# Fitting a minibinder to a four-helix bundle

How does a small protein grip a surface that is partly oily and partly charged? The target is a four-helix bundle protein from Myxococcota. Its site mixes leucines, tyrosines and small alanines with lysines, arginines and acidic residues, so a binder must cover nonpolar surface without stranding charges.

Target sequence: MENQKPGPGPGSYSVAGTGTPTGAEQILFDHEKLEVYVVAREFLEMTYPFLRRKMSRSLREQFERASLSIVANIAEGAGKTSRADKQRLYEIGRGSTTETAALLDAMRSREAIAVEEYQRARSLLIRVKQMLSRLSGPPRST

The starting binder has 66 residues, forming two helices joined by a loop: SLAQDQRDARILEKYIRLLEETAEFFRGEGASEATRRFIEDAIEKNRRLLRRLRAKVARGEARGDP

A model of the two together, with the target as the first chain:
Amino acid sequence: MENQKPGPGPGSYSVAGTGTPTGAEQILFDHEKLEVYVVAREFLEMTYPFLRRKMSRSLREQFERASLSIVANIAEGAGKTSRADKQRLYEIGRGSTTETAALLDAMRSREAIAVEEYQRARSLLIRVKQMLSRLSGPPRST
Amino acid sequence: SLAQDQRDARILEKYIRLLEETAEFFRGEGASEATRRFIEDAIEKNRRLLRRLRAKVARGEARGDP
Repeated sequence: MENQKPGPGPGSYSVAGTGTPTGAEQILFDHEKLEVYVVAREFLEMTYPFLRRKMSRSLREQFERASLSIVANIAEGAGKTSRADKQRLYEIGRGSTTETAALLDAMRSREAIAVEEYQRARSLLIRVKQMLSRLSGPPRST
Repeated sequence: SLAQDQRDARILEKYIRLLEETAEFFRGEGASEATRRFIEDAIEKNRRLLRRLRAKVARGEARGDP
């Protein structure tokens, strides 16, 4: 059971990746970079009307900031010049999706949004989180 | 690499356009000043990043980088 510990700093890049991606891998990553932003924007546009529903000011403000942070971090990550910085920004964006999901759950629990709206918005967040996980690097091997 | 920087610049250009569309959406929805400012700040930040990235690309092209 000796080989469970990866080397220092493996979370900032893919261990399975070997330098420059192949042509097919690059095409996939380029499409996914654009797709993750489009899906995150779709989420933002779908859920913006939720902010006009009855809820505490604190819940409203937290949701607004967390959801906007998703798209902002995706775009900033694309512009970073180092791979480690890109992955760091995508990881921050992923954290924002987790925070946004918890706040969406709170909106549902308080019945501020209908079940159907909640389910649609939640499925978009799951897609965004999955894409950001791939863009920030594979999980650490165990 | 120069090729990766060129691809990143093109993607960032598309992201800035999408952010501009997002800002327009929120303006049409009557979003708060705080929300509109947040998106506009993100746009401005990414425009600065694009200028830096384009300068890096130009330097790489001048040096003949692969």

All structures and binding outcomes here are computed rather than measured. Each trial makes one or more swaps in the parent, the best binder so far.

## The two helices and the loop

What do R17P, A42V and A55R do together? Binder Arg17 and Arg55 have no lasting target contact, while Ala42, on the second helix, grazes target Ala72. The variant is predicted to bind far better and becomes the parent. Val42 now rests on that alanine, and Pro17 and Arg55 stay out of contact. Valine plausibly fills a gap, though no swap is tested alone.

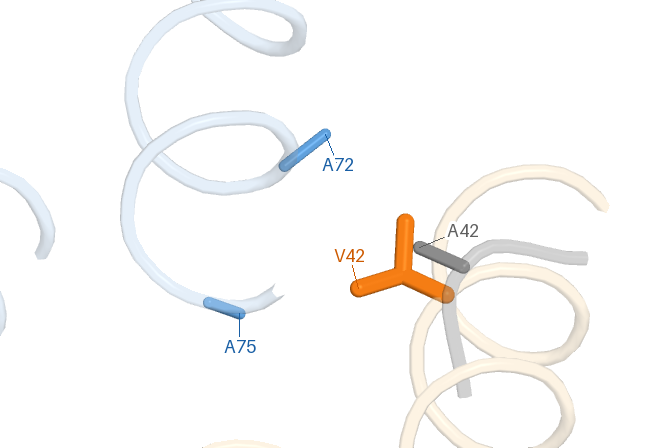
A42V near target Ala72 and Ala75, with the old side chain gray, the new one orange and target residues blue. Here and below, any dashes link polar atoms that lie close in one sampled model; the discussion ignores those that don't recur across predictions.

How about R7E, T22E and R36Q? On the first helix, Arg7 lies against target Gln26 and Thr22 hydrogen-bonds to target Tyr37; binder Arg36 has no regular partner. Predicted binding is greatly reduced, and no reliable complex emerges. Glu22 might crowd the interface or repel target Glu45, but the blame cannot be assigned.

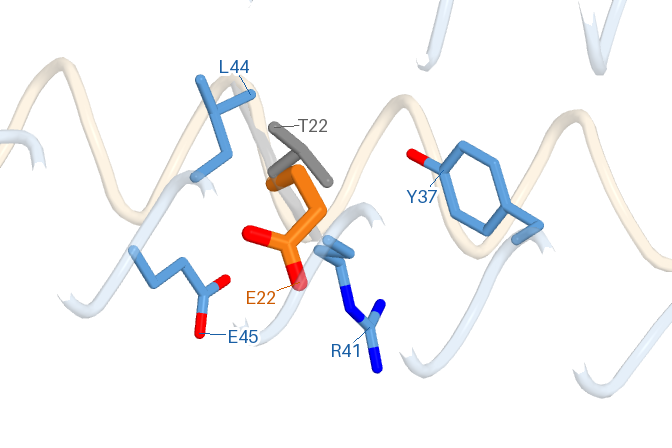
T22E, overlaid on the parent's pose, near target Tyr37, Arg41 and Glu45.

What follows from D8H, E29L and F38N? Binder Asp8 forms salt bridges with target Lys33 and Lys86, Glu29 pairs with target Arg52 beside Tyr48, and Phe38 covers target Leu68 and Ala72. This design is predicted to bind much worse, with no dependable placement. Losing charge pairs and nonpolar cover together may be too much.

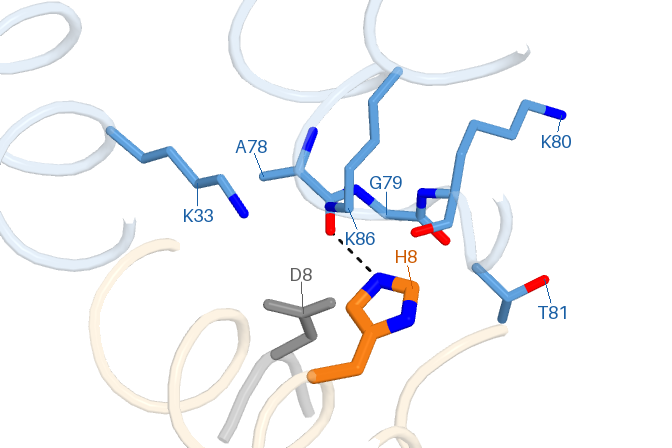
D8H near target Lys33 and Lys86.

And if the swaps are T22I, E29M and A31V? Binder Thr22 and Glu29 hold target Tyr37 and Arg52, and Ala31, in the loop, touches target Tyr48. Predicted binding is sharply reduced, leaving the pose uncertain. The new side chains are greasier, but cannot supply the old hydrogen bond or salt bridge, which may explain the loss.

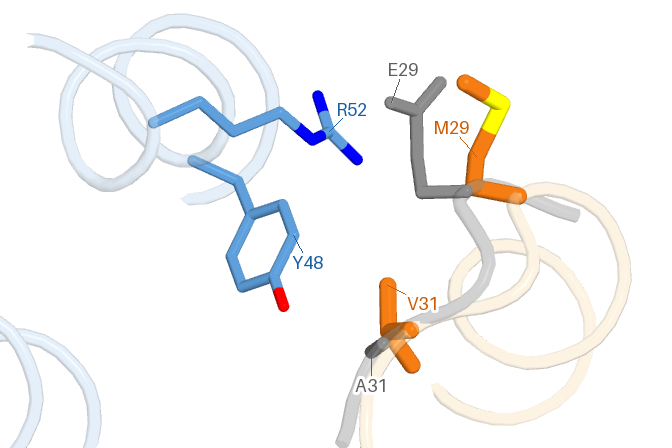
E29M and A31V, overlaid on the parent's pose, near target Tyr48 and Arg52.

Where do E29P and N46S lead? Binder Glu29 ends the first helix beside target Arg52, and Asn46, on the second, brushes target Ala75. The pair is predicted to bind far worse, without a trustworthy structure. Proline removes the charge and may distort the helix end, though serine could contribute too.

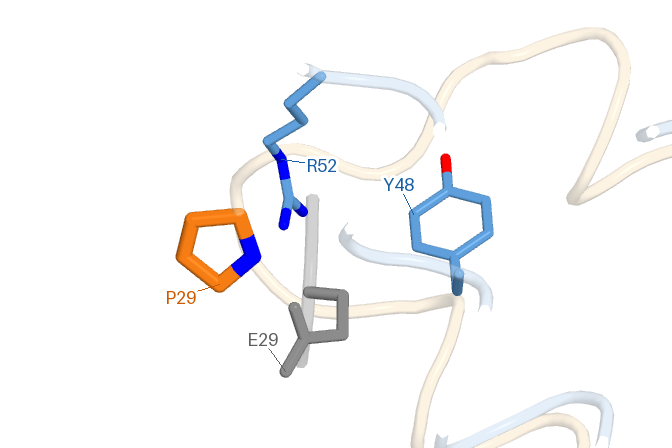
E29P, overlaid on the parent's pose, near target Tyr48 and Arg52.

What comes of D8Y, S32R and K56L? Binder Asp8 bridges target Lys33 and Lys86, the loop's Ser32 skims target Tyr48 and Glu64, and Lys56 just reaches target Thr81. Predicted binding is heavily reduced, and the binder finds no convincing position. Asp8 gives up the most specific contacts, making it a suspect, but only that.

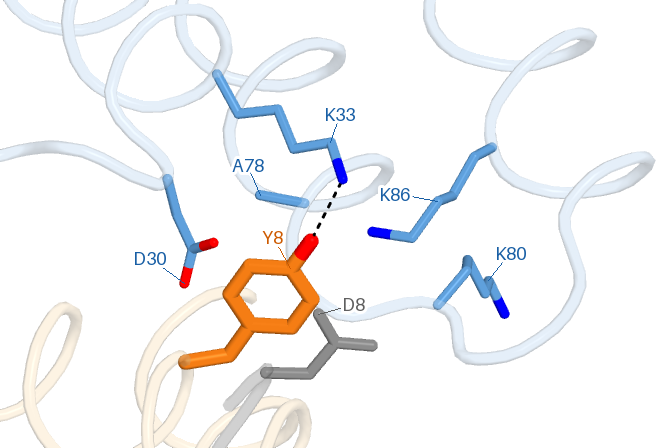
D8Y near target Lys33 and Lys86.

## The middle of the interface

What does L19W do alone? Binder Leu19, midway along the first helix, sits against target Tyr37. The variant is predicted to bind much worse. Trp19 keeps that contact and reaches target Val71 and Ala75, but binder Val42 leaves target Ala72 and Leu18 loses a backbone hydrogen bond to target Arg41. The large ring probably props the surfaces apart.

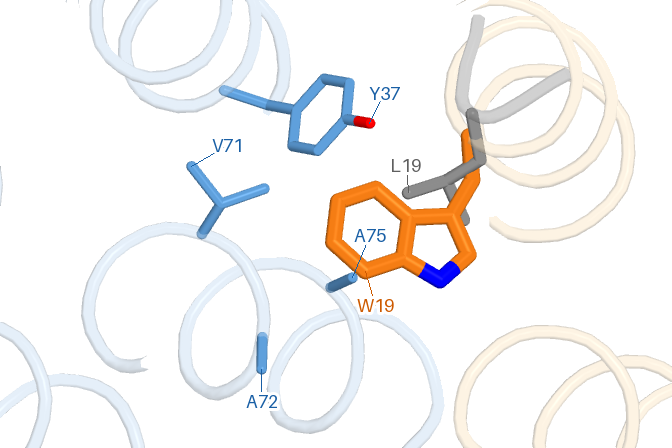
L19W among target Tyr37, Val71, Ala72 and Ala75.

Now for F38A: what happens when the binder's ring over target Leu68 and Ala72 shrinks to a methyl group? Predicted binding is reduced. Ala38 hardly reaches the leucine, and farther off, binder Asp8 loses its salt bridge to target Lys33. This patch seems to need a sizeable nonpolar cover.

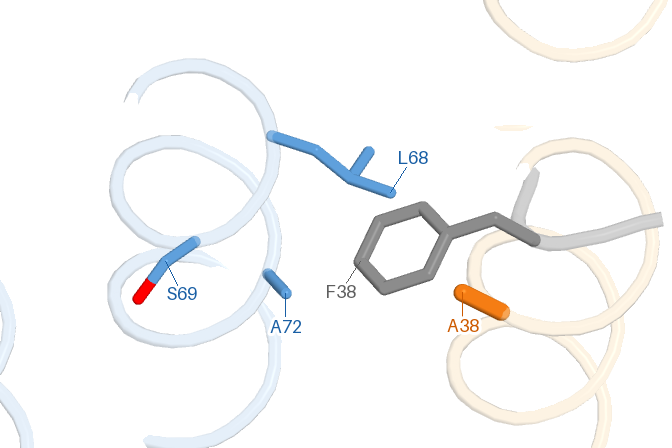
F38A beside target Leu68 and Ala72.

What about L49A, farther along the second helix? Binder Leu49 makes only glancing contact with target Glu76 and Gly79. The swap is predicted to bind better, giving a new parent. Ala49 settles onto the glycine, and binder Asn46 gains a hydrogen bond to the backbone of target Ala75, although backbone bonds to target Arg41 and Arg52 disappear. Glycine has no side chain, so a small partner probably lets the helix approach more closely.

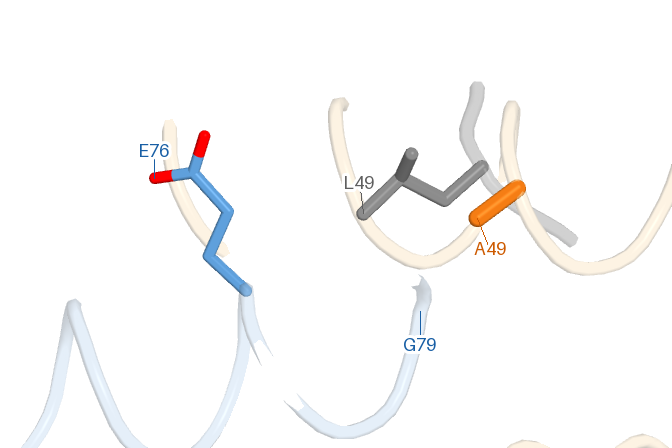
L49A beside target Glu76 and Gly79.

How does L19Y fare? In this parent, binder Leu19 touches target Tyr37 and Ala75. Predicted binding is strongly reduced. The binder shifts, Tyr19 lands on target Leu68, and binder Asp8 parts from target Lys86. As with tryptophan, an aromatic ring appears too bulky for leucine's place.

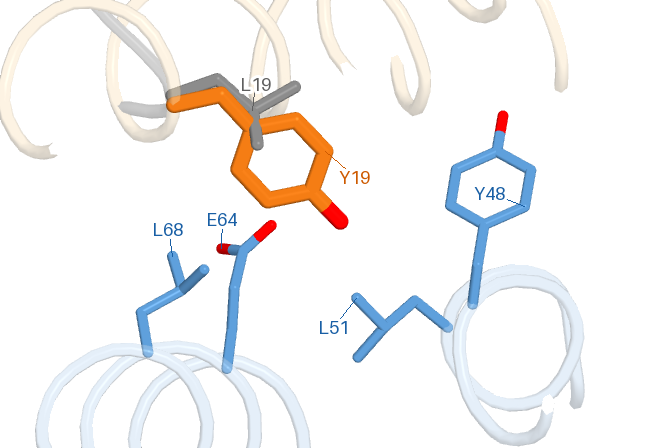
L19Y, with the parent overlaid on the variant's pose, near target Tyr48, Glu64 and Leu68.

What is the effect of L18F, F38D and V42I? Binder Leu18 leans on target Tyr37, Phe38 on target Leu68 and Ala72, and Val42 on that same alanine. The combination is predicted to bind worse. Phe18 and Ile42 keep their partners, but Asp38 scarcely meets the leucine, and binder Thr35 loses it too. Uncovering that patch is the likely cost, echoing F38A.

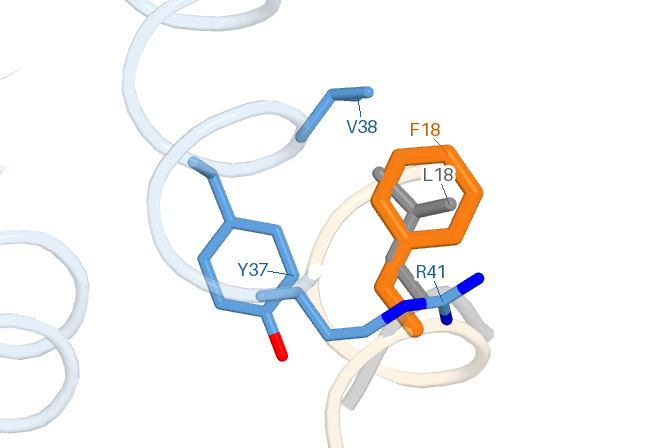
L18F near target Tyr37, Val38 and Arg41.

What happens with N46F? Binder Asn46 nestles against target Ala75 and hydrogen-bonds to its backbone. Predicted binding is reduced by a wide margin. Phe46 touches target Ala75 and Ala78 but cannot make that bond. Binder Leu12 comes away from target Ala78 and Gly79, and Asp8 from target Lys86, suggesting that the ring displaces its neighbors.

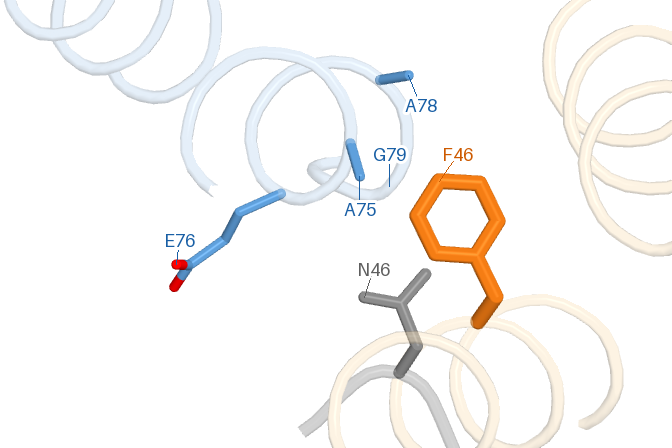
N46F near target Ala75, Ala78 and Gly79.

## The first helix and its neighbors

What do R7E and Y15A bring? Binder Arg7 touches target Gln26, while Tyr15 hydrogen-bonds to the backbone of target Lys33 and contacts Leu34, Tyr37, Ile74, Ala75 and Ala78 there. The design is predicted to bind better and takes over as parent.

Ala15 keeps only target Tyr37, and Glu7 sits near the like charge of target Asp30, so neither explains the gain directly. However, binder Leu18 now engages target Arg41, and Thr22 hydrogen-bonds to target Glu45. Removing the ring may let the helix reseat, though the two swaps' effects cannot be separated.

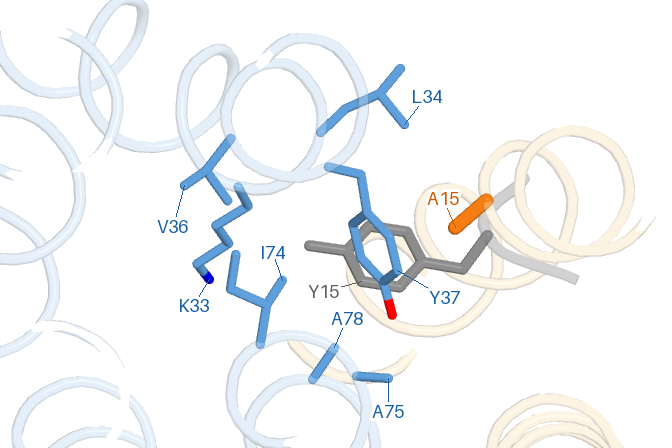
Y15A near target Lys33, Leu34, Tyr37 and Ala75.

On the neighboring helix, what of N46R with A49E? Binder Asn46 now hydrogen-bonds to target Tyr37 and the Ala75 backbone, and Ala49 lies on target Gly79. This variant is predicted to bind far worse, with no credible pose. Long, charged side chains probably fit poorly where the helices come so close.

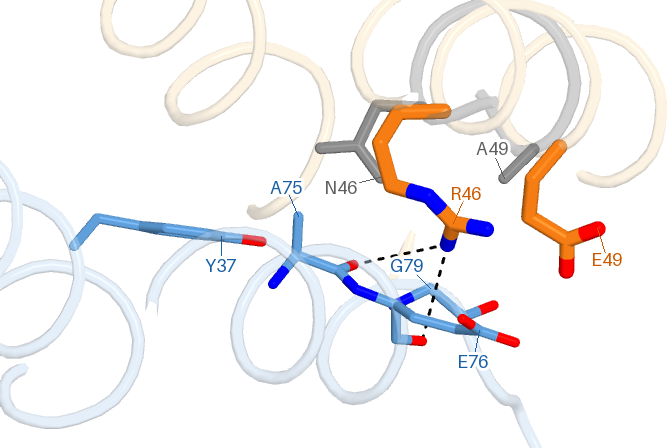
N46R and A49E near target Tyr37, Ala75, Glu76 and Gly79.

How do I11L, F25R and E29K play out? Binder Ile11 contacts target Lys33 and Leu34, Phe25 lies on target Glu45 and Tyr48, and Glu29 pairs with target Arg52. Predicted binding is severely reduced, and the placement is unresolved. New positive charges near that arginine could repel it, and the aromatic contact is gone too.

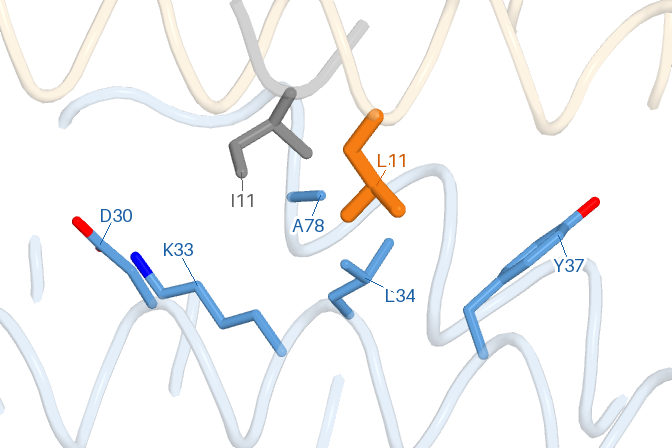
I11L near target Lys33 and Leu34.

Does K14A make a difference? Binder Lys14 rests against target Leu34. Predicted binding is essentially unchanged, and the parent keeps its lysine. Ala14 touches the same leucine, so the charged tip apparently adds little.

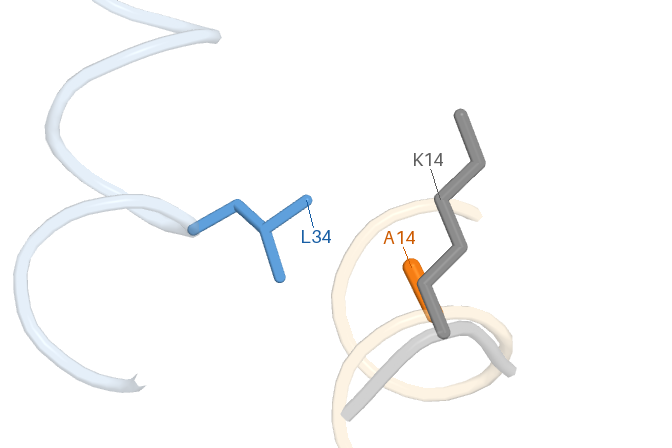
K14A beside target Leu34.

What results from L18I, E29D and K45E? Binder Leu18 meets target Arg41, Glu29 contacts target Tyr48 and Arg52, and Lys45 grazes target Glu76. The trio is predicted to bind much worse. Ile18 adds contact with target Leu34 and Tyr37, and Glu45 of the binder has no lasting partner. Asp29 keeps the salt bridge, yet it and binder Phe25 leave target Tyr48, while Thr22 loses its hydrogen bonds to target Arg41 and Glu45. Retaining the charge at position 29 does not seem sufficient.

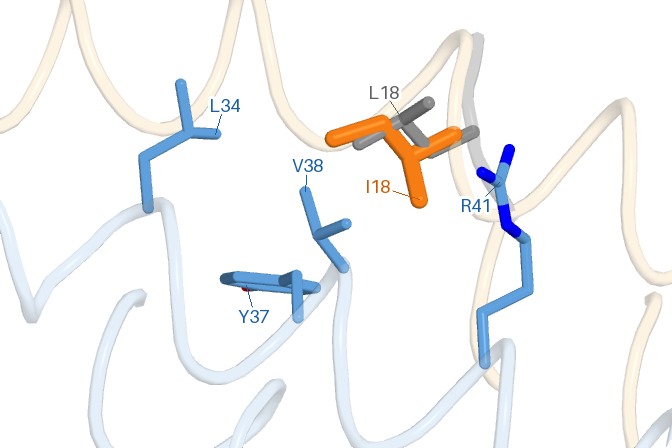
L18I near target Leu34, Tyr37 and Arg41.

What does F25N do by itself? Binder Phe25 spreads across target Glu45 and Tyr48. Predicted binding is greatly reduced. Asn25 still touches the tyrosine and makes a backbone hydrogen bond with it, but the whole binder shifts. The broad ring probably helps fix the helix in place.

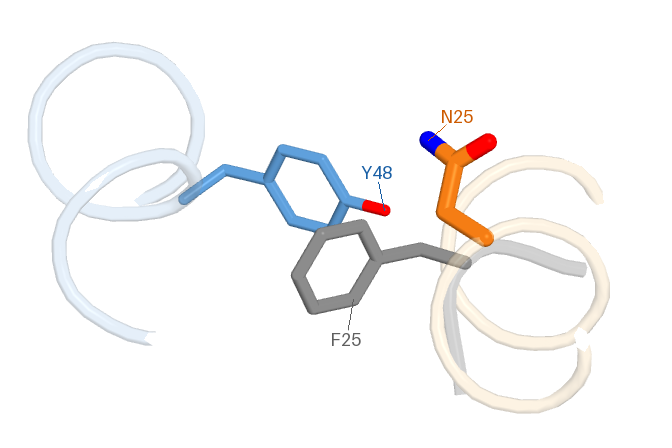
F25N, with the parent overlaid on the variant's pose, beside target Tyr48.

And E7R, E29M and F38H together? Binder Glu7 is near target Asp30, Glu29 pairs with target Arg52, and Phe38 covers target Leu68 and Ala72. The variant is predicted to bind worse and is set aside. In a different pose, Arg7 has no stable partner, Met29 touches target Leu44 and Tyr48, and His38 hydrogen-bonds to target Glu76. These contacts apparently fail to replace the salt bridge and nonpolar cover.

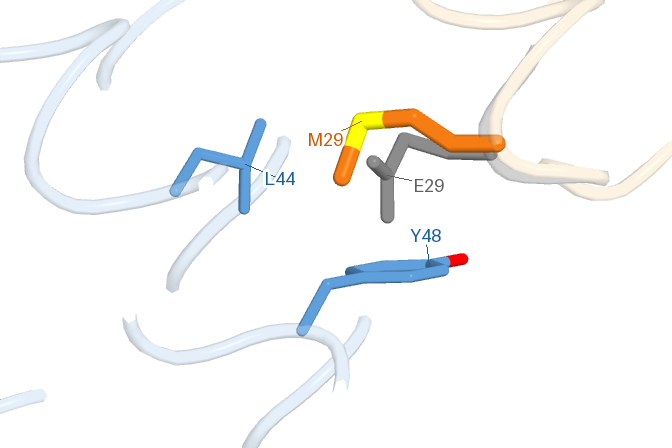
E29M, with the parent overlaid on the variant's pose, near target Leu44 and Tyr48.

## The whole interface

The best design carries R7E, Y15A, R17P, A42V, L49A and A55R. It is predicted to bind far better than the start, with a confidently modelled interface.

Final sequence: SLAQDQEDARILEKAIPLLEETAEFFRGEGASEATRRFIEDVIEKNRRALRRLRRKVARGEARGDP

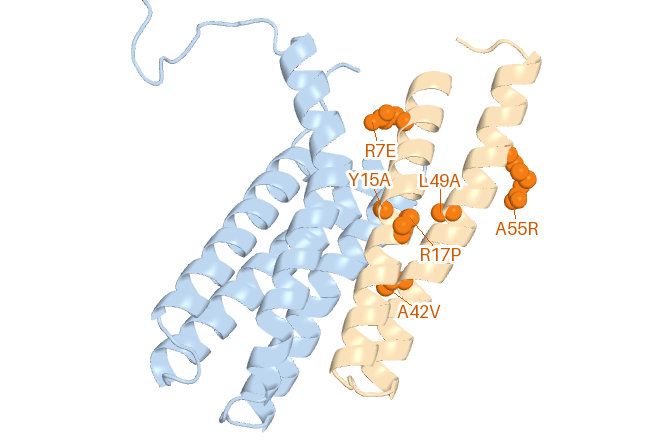
The final complex, with the target pale blue, the binder pale orange and side chains that differ from the start as orange spheres.

So what does this target want? The predictions favor large nonpolar side chains on its exposed patches: binder Phe25 on target Tyr48, and Phe38 on target Leu68 and Ala72. Binder Phe26 also covers this region but is untested. The middle favors modest sizes, with binder Leu19 against target Tyr37, Asn46 bonding to the target Ala75 backbone, and Ala49 on target Gly79. Binder Val42 and Ala15 fit this pattern, though each arrives with other swaps.

The favored polar contacts are binder Asp8 with target Lys33 and Lys86, Glu29 with target Arg52, and Thr22 with target Arg41 and Glu45, all on evidence from combined swaps. Binder position 14 accepts lysine or alanine. The predictions argue against aromatic rings at binder positions 19 and 46, small or polar replacements at 25 and 38, and giving up the acidic residues at 8 and 29.